Engineer: A histidine on one of the target's helices sits in the middle of this site, touched by both antibody chains. The target is a glutaredoxin domain-containing protein from Caenorhabditis elegans.

Target sequence: MGGVTSKVNVDVVQEQVKKDPVVMYTKTSCTFCNRAKDLFSDVRVAYKEVNLDTLKASQPDDYLGIVNGLVYTTRQTSVPQIFVCGRFIGGYTELDALRNSGHLFEAIAQCTGENSPKE

Starting Fv: VH: QVQLVQSGAEVKKPGASVKVSCKASGYTFTDYYINWVRQATGQGLEWMGGMDPKYDLTGYAQKFQGRVTMTTNTAISTAYMELSSLRSEDTAVYYCVRYEEKRGSGGVYTISDPWGQGTLVTVSS VL: QSVLTQPPSASGTPGQRVTISCSGSSSNIEIFGASWYQQLPGTAPKLLIYSNNKRASGVPDRFSGSKSGTSASLAIGGLQSEDEADYYCAALVKTGKITKVFGGGTRLTVL

Structure prediction before any mutation:
């Protein structure tokens, strides 16, 4: 899949992931995305969901640039892709390990005191 | 009032396994996470992993993946850490530690409190 | 050798202010911040500071923490003889998986 003229919108991704303590990129019909959502609900951690299928349907002109910007940032194409305080931490496996040992709130603590959306 | 009381010191030969216990009292055992940290004599602290006793879920440090097993018996409020294939460099004091943050509390951040008294494991040939 | 670097020792006299550094990187302190632990001789560690600068319950005001970029610092003001202990910084570290790491420790002597 090479040779197309594609936007790469790294700045858009960087702005989005910095707006909330936790940002998760998802697709519809994604088993591990659903597991991540269940995990966040269980521990009562708020997150901003960016569903890439919804984005493709609602903002088709922006979609490819955002997806390419995301892949450029994380070097991954699979979902979920989870950002904490503007930094990529991985997918479900990494989230699950943090939760299982009780370190998830420690991982998000840096950005909750200054501009947390948890109020 | 909250206490973590660990099992006594152990002497093991290389290649053996050790299982350290950590009995909790003064709180609801399944409401909090348990972590394990070790300290070689005259050395610093090393995190080994932790677990959620409510769902029996674990997260191990990469260094110990494949050698460590963390379990609980919730009926007696006791956590266990088993380390296999022991080497001399595994000689250390092993601590259990409760994370003060209660599961489902909605974002109160405290990382640890209290710690057990420590269990010395000596591995010698 | 820990990825969080502390001086191996520090010293001061009663009443002085002592600062202990913890040098990390963009894969740990910068992302996740730092915490600090005190270990009195012959005892288990105790949490002093979490989230860079927040004191744990029961910790006196003379203990304070800070973060600057990739580094963290613990300050102990009004130094007292009972402050003689080992001090450890800690942080989460992302190098693939996320793990918790402690610094090598700083032995504080009160002269």

Analyst: Every structure and outcome here is a computed prediction, untested by experiment. Numbering is sequential along each chain. Binder residues carry VH or VL, and the others are the target's.

Engineer: VL K100, in CDR-L3, lies against H103 and forms a salt bridge with E106. What does VL K100→H do?

Analyst: Predicted binding is sharply reduced, and the antibody cannot be placed reliably. Histidine is shorter and mostly neutral, so it probably cannot sustain the salt bridge.

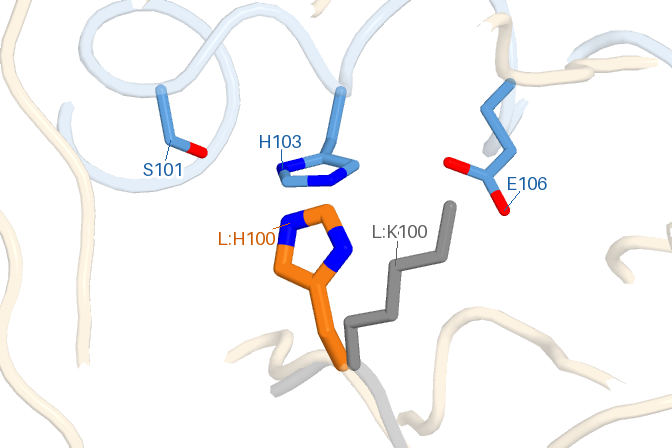
VL K100→H overlaid on the earlier pose near S101, H103 and E106, with the old side chain gray, the new one orange and target residues blue. Only one of the repeated predictions is pictured each time, with dashes for its possible hydrogen bonds; a bond that most other predictions lack is treated as absent in the text.

Engineer: How about VH G59→A, VH Y99→S and VL L92→F together? The glycine grazes A97, N100 and S101, the tyrosine contacts G102 and hydrogen-bonds to H103, and the leucine meets H103, E106 and A107.

Analyst: This mutant ranks far lower, with no dependable pose. Disturbed packing around H103 is plausible, but the mutations cannot be judged separately.

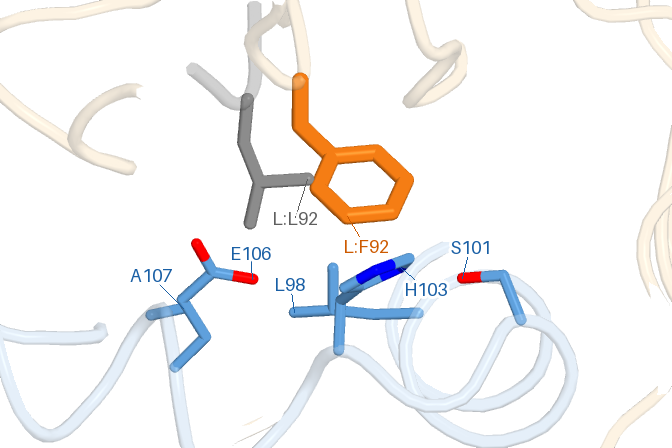
VL L92→F among L98, S101, H103, E106 and A107.

Engineer: VH N35, in CDR-H1, hydrogen-bonds to the S101 backbone. And VH N35→H?

Analyst: Predicted binding is improved, making this the baseline, the design that later mutants build on. Histidine keeps the bond and adds packing against H103, which may explain the gain. Elsewhere, VH R103 picks up V43 and F105, while VH D52 loses its backbone bond to N100.

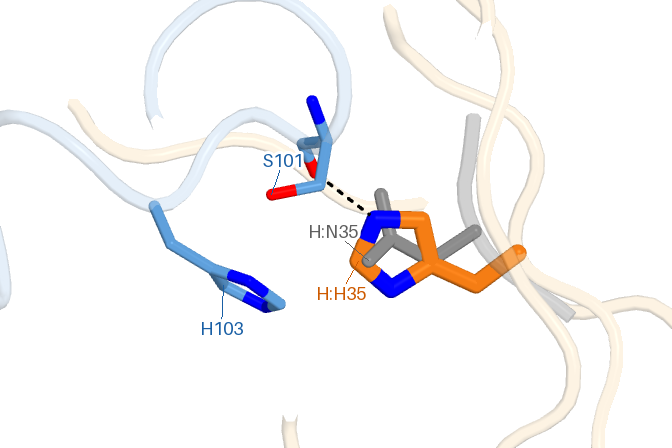
VH N35→H beside S101 and H103.

Engineer: Take VH H35→N, VH D52→N and VL G33→T. The histidine touches S101 and H103, while the aspartate only brushes N100, and the glycine Q110.

Analyst: The combination scores above the baseline and replaces it. VH N35 retains only the S101 bond, VH N52 pairs backbones with N100, and VL T33 rests against A109 and Q110. The added contacts may outweigh the lost histidine packing, though no mutation earns individual credit.

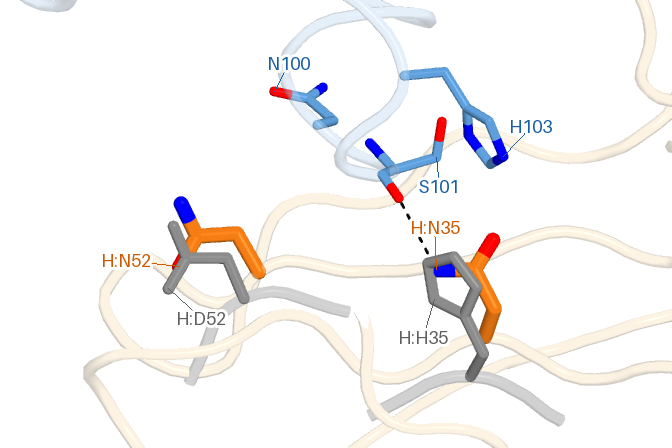
VH H35→N and VH D52→N with N100, S101 and H103.

Engineer: What about VH G50→S, VL E30→D and VL K54→R? The glycine skims N100 and S101; the other two form salt bridges with R87 and E114, respectively.

Analyst: The calculation strongly disfavors it and yields no trustworthy pose. Both charges are conserved, so altered reach or crowding at VH position 50 could be responsible.

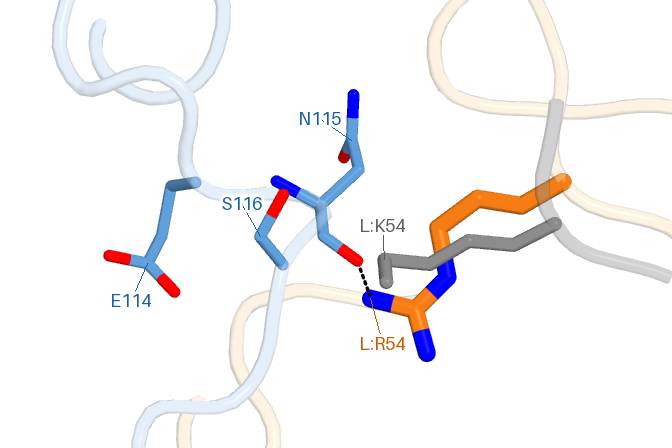
VL K54→R near E114, N115 and S116.

Engineer: VH L57, in CDR-H2, leans on N100. How does VH L57→K fare?

Analyst: The predicted effect is positive, and the mutation joins the baseline. Lysine still packs against N100 and adds a salt bridge with D96, the likely benefit of a long chain with a charged tip. VH N52 gains a further hydrogen bond to N100 and VH Y55 one to D42, although VH T58 loses its bond to N100.

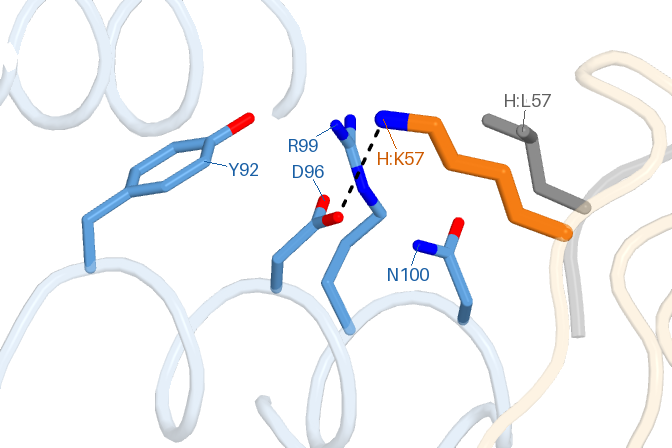
VH L57→K with Y92, D96, R99 and N100.

Engineer: And VL I98→D, where the CDR-L3 isoleucine sits against I89 and L98?

Analyst: It ranks lower. Aspartate hardly reaches either residue, and its charge probably suits this hydrophobic patch poorly.

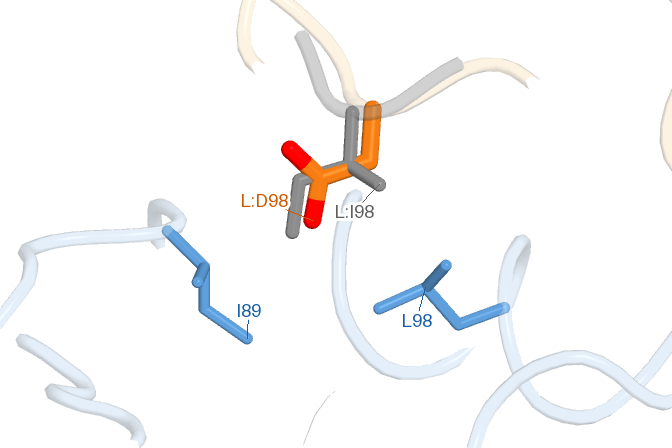
VL I98→D beside I89 and L98.

Engineer: VH R103, in CDR-H3, hydrogen-bonds to the V43 and R44 backbones and packs against R44 and F105. What happens with VH R103→I?

Analyst: Predicted binding is greatly reduced. Of those contacts, only F105 remains. Isoleucine's side chain cannot donate hydrogen bonds, so it presumably lets go of that stretch of backbone.

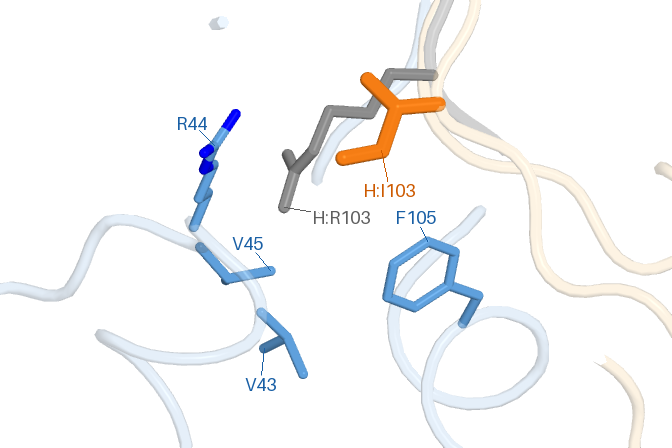
VH R103→I with V43, R44, V45 and F105.

Engineer: In the same loop, VH T110 bonds to the E106 backbone. What of VH T110→S?

Analyst: Predicted binding is essentially unchanged, so threonine stays. Serine keeps that bond and adds one to the G102 backbone, suggesting that the hydroxyl matters more than the methyl.

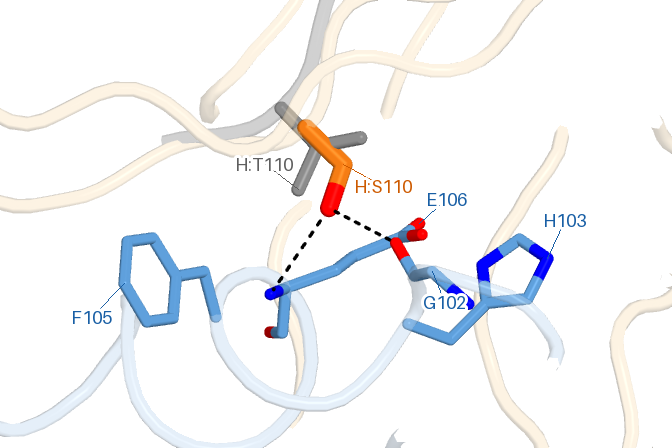
VH T110→S near G102, H103, F105 and E106.

Engineer: Consider VH G50→L, VH G59→S and VL N52→Q. Both glycines lightly touch the region around S101, and the asparagine hydrogen-bonds to Q110 and N115.

Analyst: That scores far below the baseline, and the pose shifts. Both new VH side chains press on S101, while VH Y33, VH N35 and VH W47 lose contacts with it. VL Q52 bonds only to the N115 backbone. Added bulk may displace S101, but the causes are entangled.

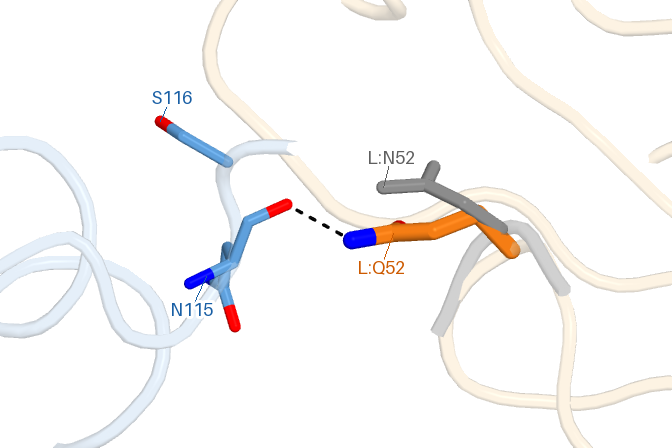
VL N52→Q near N115 and S116, with the old binder overlaid on the new pose.

Engineer: VH Y55, in CDR-H2, bonds to D42 and lies against R99. What does VH Y55→S give?

Analyst: It ranks about level and is not kept. Serine bonds to N100 instead, and VH Y33 takes up R99, which may compensate for the missing ring.

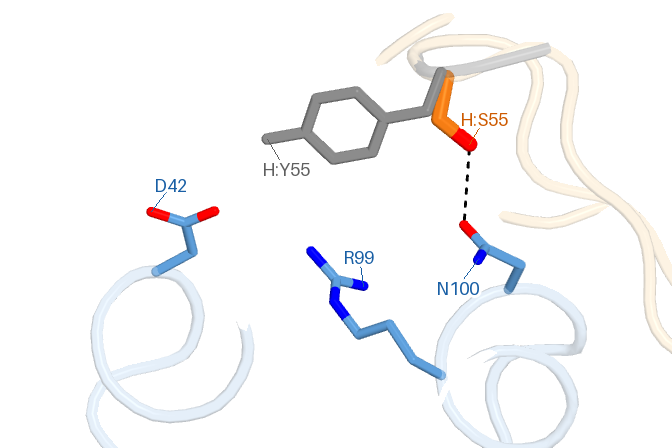
VH Y55→S with D42, R99 and N100.

Engineer: VL I31, in CDR-L1, packs against R87. And VL I31→L?

Analyst: The predicted effect is neutral, so the baseline stands. Leucine makes the same contact, as its similar size would suggest.

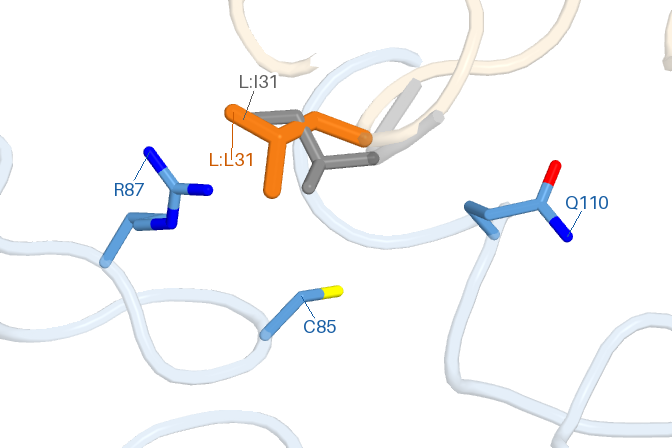
VL I31→L near C85, R87 and Q110.

Engineer: Back at the arginine touching V43, R44 and F105, how does VH R103→L compare with the baseline?

Analyst: It scores below it. Leucine packs against R44 and F105 but makes neither backbone bond. Keeping R44 may explain why the drop is milder than with isoleucine; both results point to the value of arginine's hydrogen bonds.

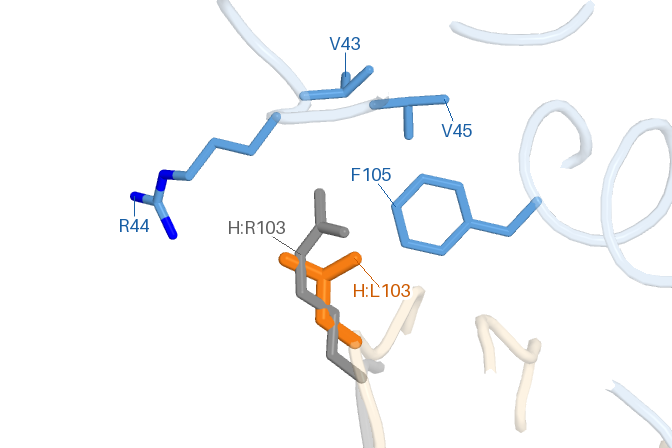
VH R103→L with V43, R44, V45 and F105.

Engineer: What about VH G50→D, VL S26→T and VL I31→V? The glycine borders N100 and S101, the serine's backbone bonds to R87, and the isoleucine also touches R87.

Analyst: The predicted effect is strongly negative, with no reliable pose to interpret. Every mutant replacing VH G50 ranks far lower, hinting at limited room there, but each carries other mutations too.

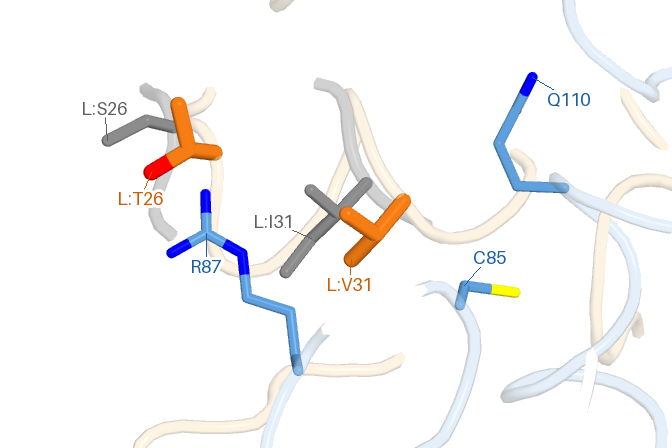
VL I31→V and VL S26→T overlaid on the earlier pose near C85, R87 and Q110.

Engineer: VH K57 pairs with D96 and packs against N100. What does VH K57→F do?

Analyst: It is heavily disfavored by the calculation. Phenylalanine keeps the packing but loses the salt bridge, and hydrogen bonds from VH N52 and VH Y55 disappear. With leucine also ranking below lysine, charge seems to be the useful feature here.

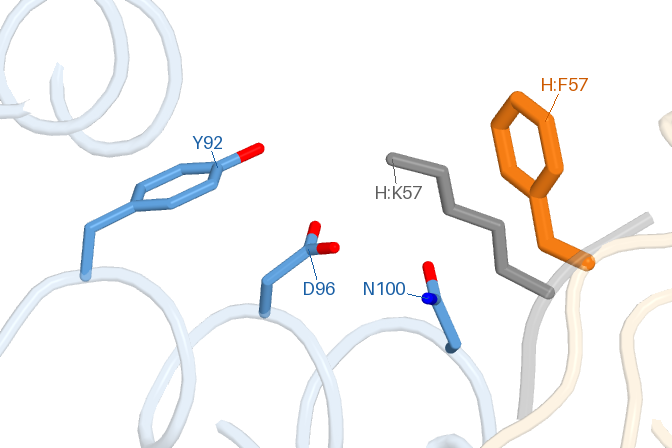
VH K57→F beside Y92, D96 and N100.

Engineer: Which design ranks highest overall?

Analyst: The one carrying VH D52→N, VH L57→K and VL G33→T. It ranks far above the start, and its interface is predicted with confidence.

Final Fv: VH: QVQLVQSGAEVKKPGASVKVSCKASGYTFTDYYINWVRQATGQGLEWMGGMNPKYDKTGYAQKFQGRVTMTTNTAISTAYMELSSLRSEDTAVYYCVRYEEKRGSGGVYTISDPWGQGTLVTVSS VL: QSVLTQPPSASGTPGQRVTISCSGSSSNIEIFTASWYQQLPGTAPKLLIYSNNKRASGVPDRFSGSKSGTSASLAIGGLQSEDEADYYCAALVKTGKITKVFGGGTRLTVL

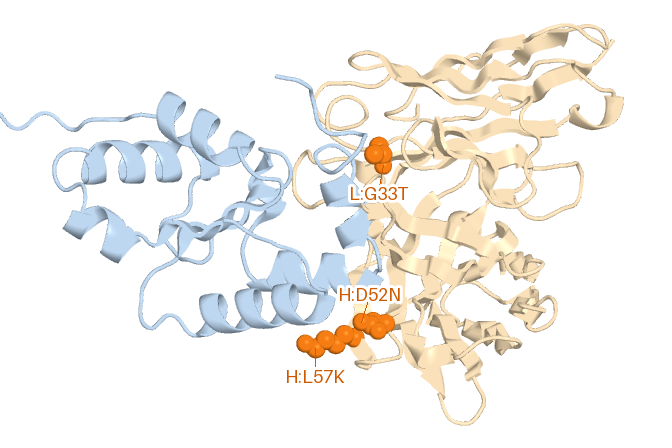
The final complex, with the target pale blue, the binder pale orange and side chains that differ from the start as orange spheres.

Engineer: So what does this target want from a binder?

Analyst: The predictions favor long, positive side chains at three places: VH K57 for D96, VL K100 for E106, and VH R103 for the V43 and R44 backbones. They also favor hydrophobic VL I98 against I89 and L98. VH N52 and VL T33 are supported only as part of a combination, as is keeping VH Y99 and VL L92 around H103.

Serine at VH position 55 or 110 and leucine at VL position 31 are each tolerated. The predictions argue against trading the three positive residues for neutral ones, putting a negative charge on the hydrophobic patch and, less certainly, enlarging VH G50 or VH G59 beside S101.